The binder covered a helical surface of its target where basic and hydrophobic side chains sat together, along with a nearby loop. The target was small ribosomal subunit protein bS18 from Lentisphaerota.

Target sequence: MKPANPRRRRRKVVREKACRLCENQIFQIDFKDVELLNRYTTEGGKILPRRITGNCSKHQKLLATAVKRARILALVL

Starting 86-residue minibinder: SADRRRLMAYIAKIVPLVAKRLRKKGKSKGQIKMAGNDVTDVIIADYDNGKITLDDLEAIVNLIDNGDDDDAMDKFIALMKAVANQ

Computed backbone of the complex, before any changes:
């Protein structure tokens, strides 16, 4: 087993856990999928920042749009 | 531009429609204000990306102007669903 490089481990942690939506091969975010949206919003309905969620920029943009549509339609808080 | 002015005029009619629905659902003043900003952001993005047209929005606004707010809201929901499925 090779010794862990602190830079590799930090980089690996960020990369490996950066975007769960990519890992799960999610290519679209349905604004009606309230369960999914609620995983990425606060109790007050604010979208969690990428630093917290680990989402890539593409998925974060899709999520933000879906949450905004869901708010408009009163599907989420 | 004339198209941009039409876009903003239609948004200005749709925002109160959404606000009215959210008041009926018991949403707070702050939630309603946030949703108004969200309507503006979403419509502008969808228009700029070519996913909706001014005619789509005009159809909704015509229902609002006729006092058919429930039908207007249903049409807006259908439009948002259609865009999300693209």
């Amino acid at each position: 087993m090779k010794p862990a490089n602190p830079r590799r481990r930090r980089r690996k942690v960020v990369r490996e856990k950066a975007c769960r939506l990519c890992e799960n091969q999610i290519f679209q975010i349905d604004f009606k999928d309230v369960e999914l949206l609620n995983r990425y919003t606060t109790e007050g309905g604010k979208i969690l920042p990428r630093r917290i969620t680990g989402n890539c920029s593409k998925h974060q943009k899709l999520l933000a749009t879906a949450v905004k549509r869901a708010r408009i339609l009163a599907l989420v808080l | 531009s004339a198209d941009r002015r039409r876009l903003m005029a239609y948004i200005a009619k749709i925002v109160p429609l959404v606000a009215k629905r959210l008041r009926k659902k018991g949403k707070s003043k702050g939630q309603i204000k946030m949703a108004g900003n969200d309507v503006t952001d979403v419509i502008i993005a969808d228009y700029d990306n070519g996913k909706i047209t001014l005619d789509d929005l005009e159809a909704i606004v015509n229902l609002i102007d006729n006092g058919d707010d429930d039908d207007a809201m249903d049409k807006f929901i259908a439009l948002m669903k259609a865009v999300a499925n693209q």

On binder helix 2, Asp38, Asp41 and Asp46 formed salt bridges with target Arg71, Lys68 and Arg69, respectively. Binder Val18, Val39 and Val42 gathered around target Ile72, while helix 4 reached target Leu73 and Phe31. All structures and binding outcomes here were computed, not measured.

## Step 1: Asp38Trp

Besides pairing with target Arg71, binder Asp38 rested against target Lys68 and Ile72. According to the structural model, Asp38Trp decreased binding. No reliable pose emerged, but tryptophan could not supply the negative charge and may have been too bulky.

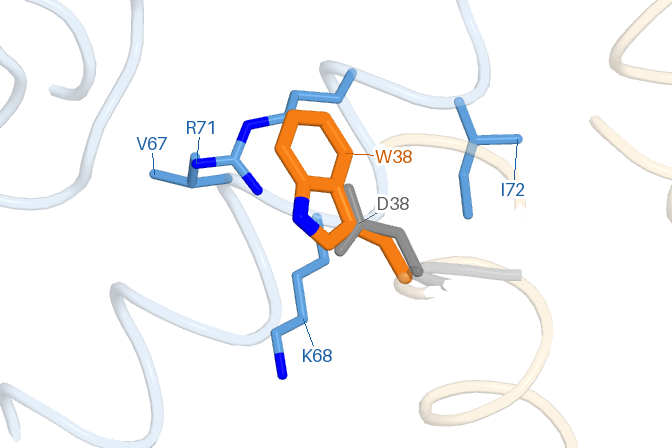
Asp38Trp laid onto the earlier pose near target Lys68, Arg71 and Ile72, with the old side chain gray, the new one orange and target residues blue. Here and below, any dashes link polar atoms that lie close in one sampled model; the text goes by what most predictions agree on, which may be fewer bonds.

## Step 2: Asp38Thr and Ile77Trp

These substitutions replaced the partner of target Arg71 and the helix 4 isoleucine touching target Leu73. The pair amounted to a large downgrade in predicted binding. The binder could not be placed with confidence; lost charge, crowding at position 77 or both may have contributed.

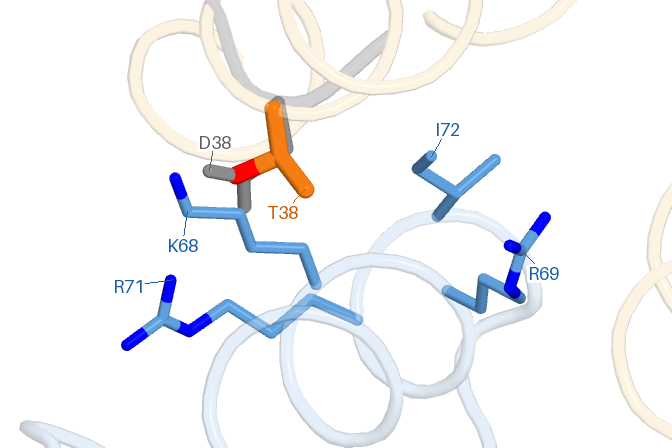
Asp38Thr laid onto the earlier pose near target Lys68, Arg71 and Ile72.

## Step 3: Asp38His, Asp46Trp and Met80Val

Binder Asp38 and Asp46 paired with target Arg71 and Arg69, and Met80 on helix 4 grazed target Phe31 and Arg69. In the triple mutant, computed binding was greatly diminished. Its pose was uncertain, plausibly because acids facing a basic surface had been removed.

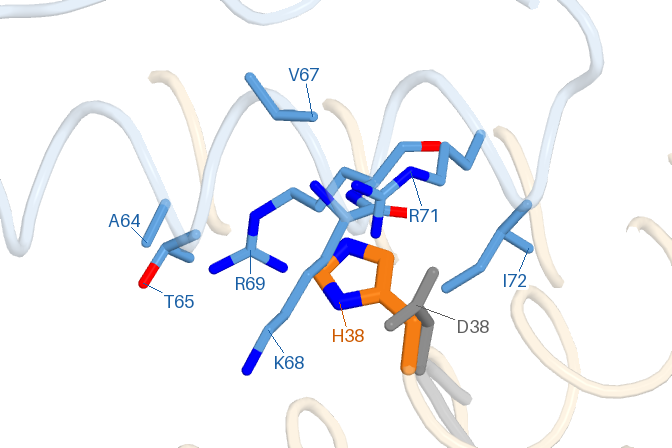
Asp38His laid onto the earlier pose near target Lys68, Arg69 and Arg71.

## Step 4: Pro16Ala and Lys27Tyr

Pro16 on binder helix 1 had no lasting target contact, while loop residue Lys27 brushed target Ala74, Val76 and Leu77. The variant was predicted to perform worse than the best design so far, still the starting sequence. It gave no dependable pose, and the sparse earlier contacts did not explain the loss.

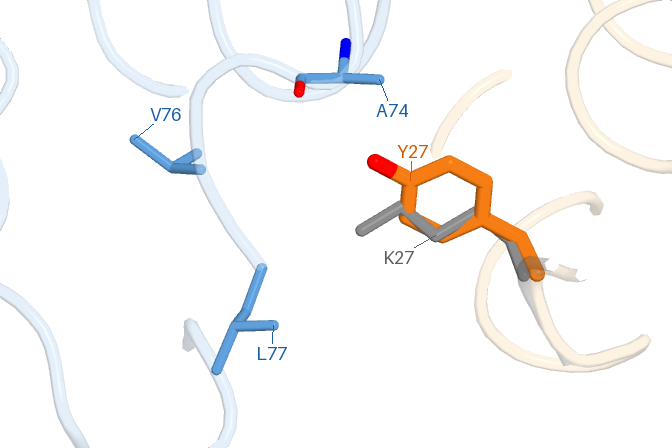
Lys27Tyr laid onto the earlier pose near target Ala74, Val76 and Leu77.

## Step 5: Lys81Met and Ala82Ser

On binder helix 4, Lys81 only skimmed target Phe31, and Ala82 had no steady contact. Given these substitutions, predicted binding rose, and both were carried forward.

Met81 packed against target Phe31 and Lys32, Ser82 stayed out of contact, and binder Lys27 gained a hydrogen bond to the backbone of target Val76. Methionine probably suited an aromatic ring beside a positive charge better than lysine did, though neither substitution was tested alone.

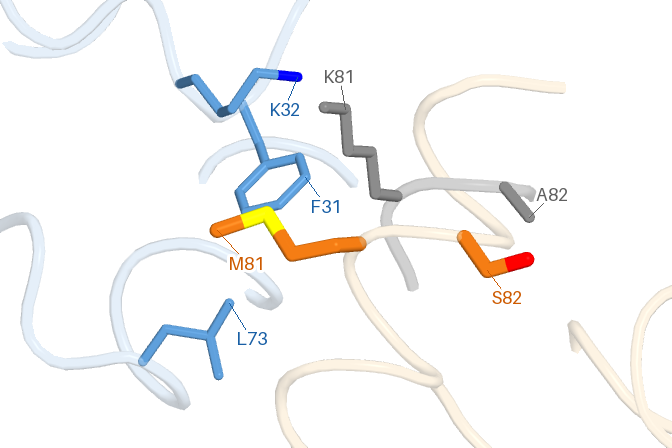
Lys81Met and Ala82Ser with target Phe31, Lys32 and Leu73.

## Step 6: Val18Met, Asp38Ser and Val42Thr

The original residues all touched target Ile72, and Asp38 also paired with target Arg71. After these substitutions, the binder showed a loss in expected affinity relative to the best design so far.

Met18 and Thr42 retained their packing, but Ser38 offered target Arg71 only a hydrogen bond. Binder contacts with target Ala74 and Val76 also disappeared. New packing elsewhere apparently did not compensate.

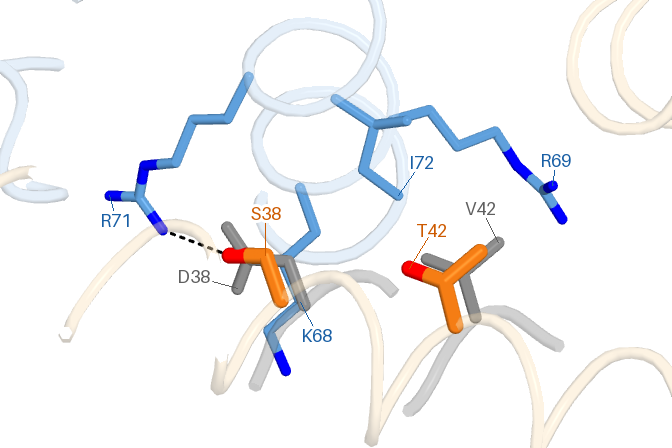
Asp38Ser and Val42Thr with target Lys68, Arg69, Arg71 and Ile72.

## Step 7: Ile77Val, Ala78Glu and Val83Ile

On binder helix 4, Ile77 met target Leu73, Ala78 had no stable contact, and Val83 grazed target Arg69. According to the model, the substitutions left binding about the same, and they were not kept. Contacts were unchanged, suggesting that valine was enough to cover target Leu73.

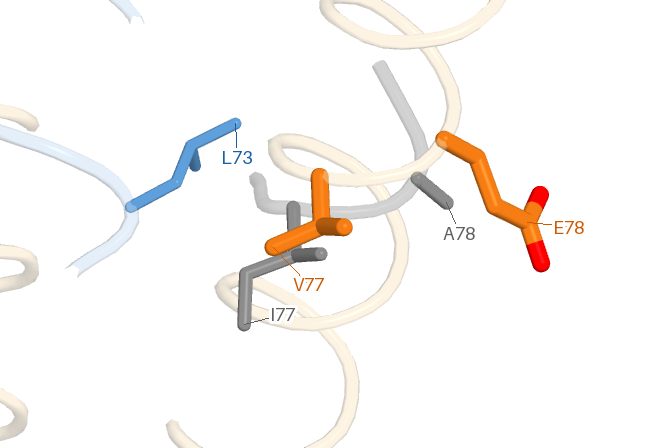
Ile77Val and Ala78Glu with target Leu73.

## Step 8: Val18Ser and Val39Phe

These valines, on binder helices 1 and 2, both leaned on target Ile72. Replacing them was a predicted downgrade. No trustworthy pose resulted; serine may have removed hydrophobic cover, or phenylalanine may have overfilled the space.

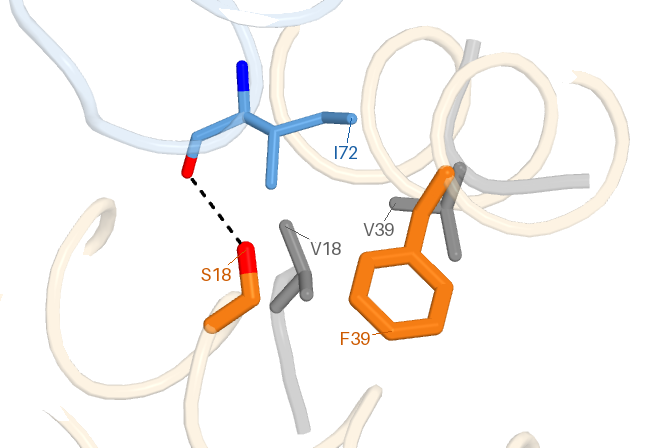
Val39Phe and Val18Ser with target Ile72.

## Step 9: Val83Ile

Binder Val83 lay just within reach of target Arg69. In the single mutant, computed binding was roughly preserved, and valine was retained. Ile83 made the same marginal contact, so its extra carbon seemed to add little. Binder Lys27 lost its hydrogen bond to target Val76 without evident cost.

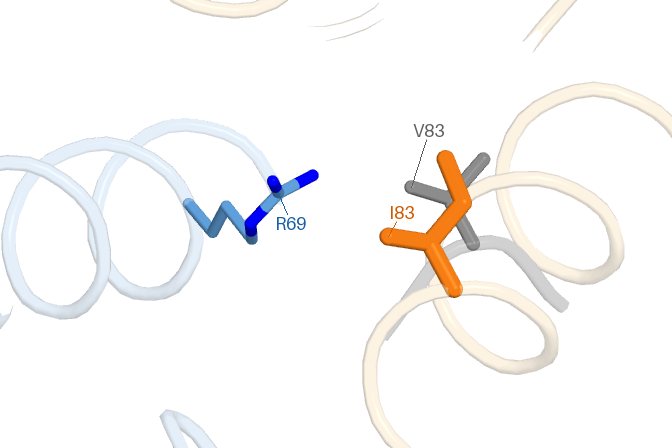
Val83Ile with target Arg69.

## Step 10: Met80Gln

Binder Met80 made only glancing contact with target Phe31, Arg69 and Leu73. The Met80Gln variant was predicted to outperform the best design so far, and replaced it.

Gln80 hydrogen-bonded to target Arg69 and packed against it and target Leu73, although binder Ile77 lost its contact with that leucine. The likely advantage was an amide that could accept a hydrogen bond from arginine while keeping a reach similar to methionine's.

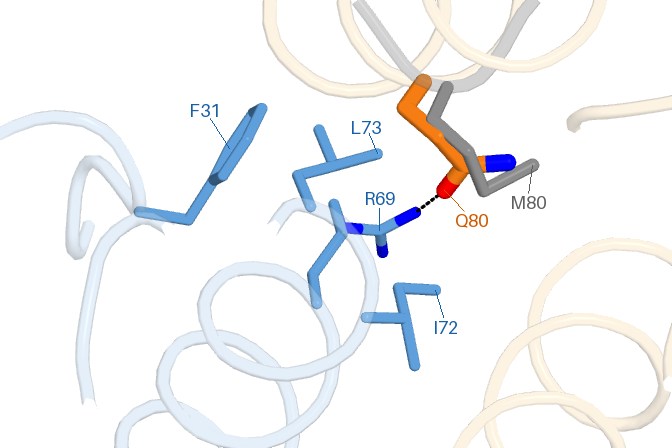
Met80Gln with target Phe31, Arg69, Ile72 and Leu73.

## Step 11: Asp38Arg and Val42Tyr

Binder Asp38 still paired with target Arg71, and binder Val42 sat against target Lys68 and Arg69. Given both substitutions, predicted binding dropped sharply. The complex could not be modelled reliably. Charge repulsion at position 38 and crowding at 42 were both plausible causes.

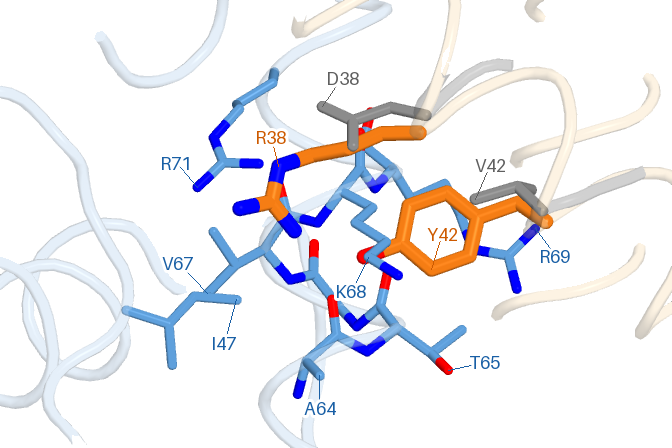
Val42Tyr and Asp38Arg laid onto the earlier pose near target Lys68, Arg69 and Arg71.

## Step 12: Gln80Asp and Val83Ala

Binder Gln80 engaged target Arg69 and Leu73, while binder Val83 brushed the arginine. After the substitutions, the binder showed a loss in predicted affinity.

Asp80 formed a salt bridge with target Arg69 but lost glutamine's packing, and Ala83 remained marginal. Binder Lys51 also came close to that like-charged arginine. Reach may have mattered more than charge at position 80, though Val83Ala could have contributed.

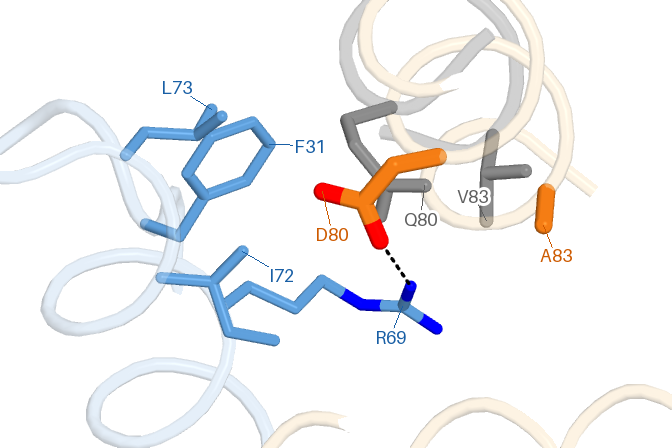
Gln80Asp and Val83Ala with target Phe31, Arg69, Ile72 and Leu73.

## Step 13: Leu22Glu, Met34Ala and Lys51Leu

Leu22 on binder helix 1 touched target Ala74, Met34 on helix 2 touched target Arg71, and loop residue Lys51 had no steady contact. According to the structural model, the substitutions together increased binding, and all were carried forward.

None of the new side chains held a target contact. Binder Arg21 gained a hydrogen bond to the backbone of target Ile72, and binder Ile77 and Val83 settled against target Leu73 and Arg69, while binder Val18, Lys25 and Phe76 lost packing. The benefit seemed indirect, perhaps from a shifted fit or a more negative charge opposite a basic target.

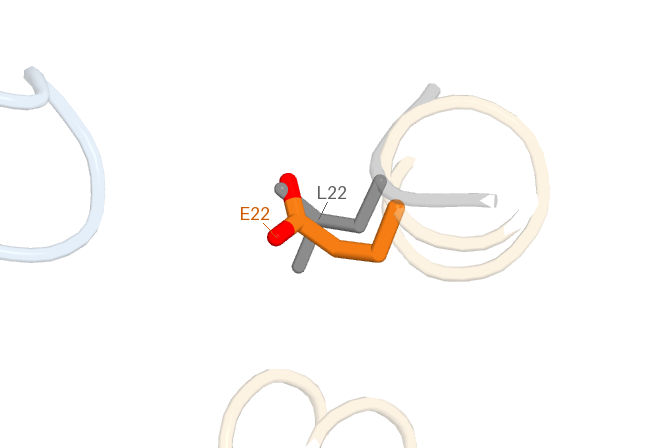
Leu22Glu with the old binder laid onto the new pose and no target residue close enough to draw.

## Step 14: Val42Lys, Phe76Tyr and Ala84Leu

Binder Val42 nestled among target Lys68, Arg69 and Ile72. On helix 4, Phe76 grazed target Ile72 and Ala84 met target Phe31. The combination was a severe downgrade in computed binding. No convincing pose was found; lysine may have been repelled, and leucine may have crowded the target ring.

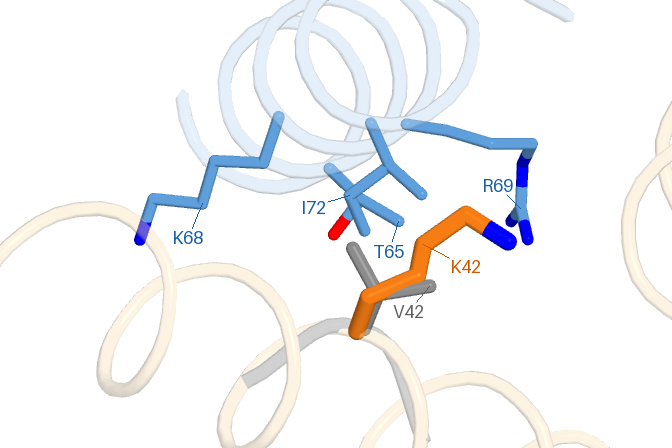
Val42Lys laid onto the earlier pose near target Thr65, Lys68, Arg69 and Ile72.

## Step 15: Val42Asp

This substitution changed only the valine touching target Lys68, Arg69 and Ile72. The mutant's predicted binding was greatly diminished, and its placement was uncertain. Despite the nearby positive charges, the site probably presented mostly hydrocarbon, from isoleucine and the stems of lysine and arginine, making a carboxylate costly to bury.

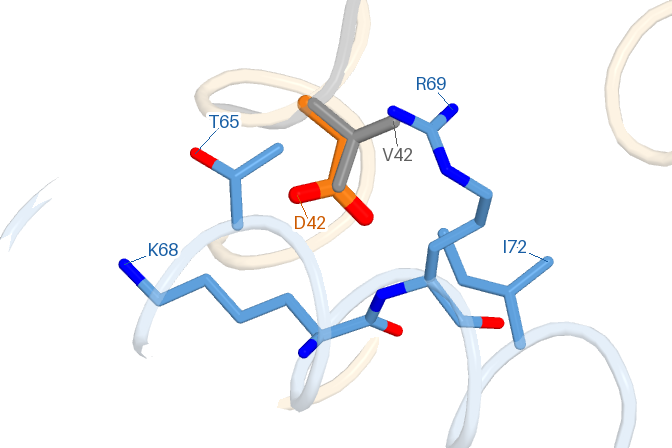
Val42Asp laid onto the earlier pose near target Thr65, Lys68, Arg69 and Ile72.

## Step 16: Val42Arg and Met81Arg

Binder Val42 occupied the same site, and binder Met81 now covered target Phe31 and Leu73. The variant was predicted to perform far worse than the best design so far. It yielded no reliable complex, probably because positive charges had replaced hydrophobic contacts on an already basic surface.

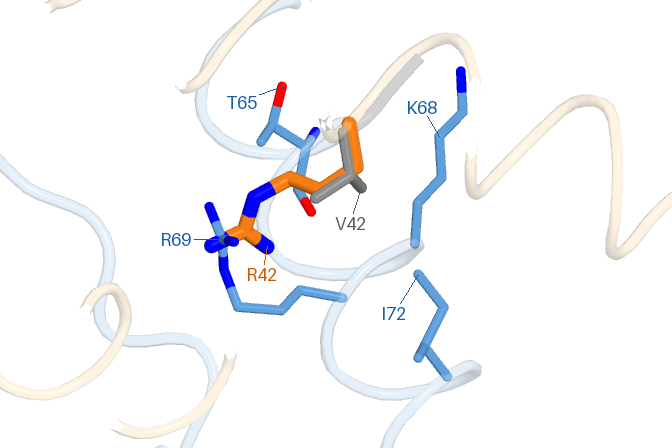
Val42Arg laid onto the earlier pose near target Thr65, Lys68, Arg69 and Ile72.

## Step 17: Ile52Val and Asp68Tyr

Neither of these binder loop residues contacted the target consistently. After the substitutions, expected affinity was about level with the best design so far, and they were not kept. The new side chains also stayed off the interface, which likely explained the tolerance.

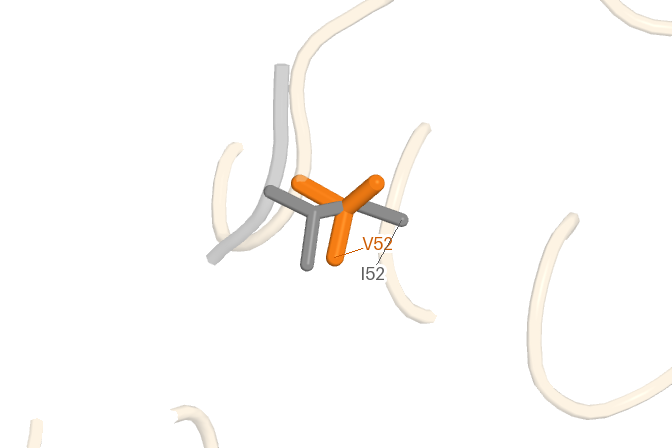
Ile52Val, with no target residue close enough to draw.

## Step 18: Gln80Trp

Binder Gln80 hydrogen-bonded to target Arg69 and rested on target Leu73. Given Gln80Trp, predicted binding dropped. Trp80 made backbone hydrogen bonds with target Arg69 and packed against target Arg69, Ile72 and Leu73. However, binder Val42 lost target Arg69 and Ile72 and met target Thr65, suggesting that the large ring displaced a more valuable contact.

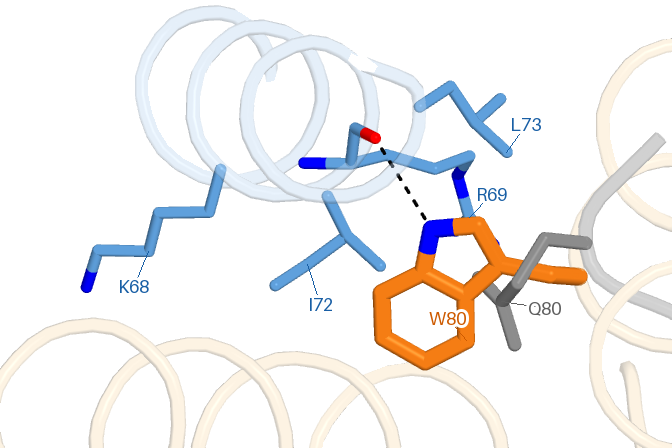
Gln80Trp with target Lys68, Arg69, Ile72 and Leu73.

## The final design and the target's preferences

The best design overall came from step 13 and was predicted to bind far better than the start. It carried Leu22Glu, Met34Ala, Lys51Leu, Met80Gln, Lys81Met and Ala82Ser.

Final sequence: SADRRRLMAYIAKIVPLVAKRERKKGKSKGQIKAAGNDVTDVIIADYDNGLITLDDLEAIVNLIDNGDDDDAMDKFIALQMSVANQ

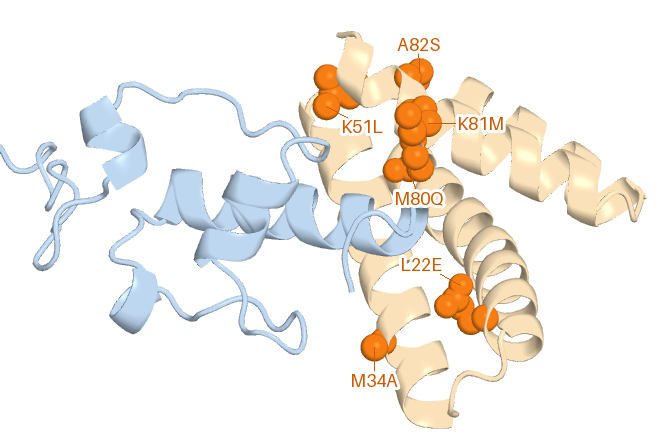
The final complex, with the target pale blue, the binder pale orange and side chains that differ from the start as orange spheres.

The predictions favored a compact hydrophobic center bordered by acids. Binder Val39 and Val42 covered target Ile72, while binder Asp38, Asp41 and Asp46 paired with target Arg71, Lys68 and Arg69, and binder Arg21 reached the target backbone. On helix 4, they favored glutamine at 80, for hydrogen bonding and packing together, and nonpolar side chains at 77, 81 and 84 over target Leu73 and Phe31.

The predictions disfavored every variant that replaced Asp38 or put either charge at binder position 42, although several carried other substitutions too. They also argued against large aromatic side chains in the central interface, where added contacts could cost existing ones.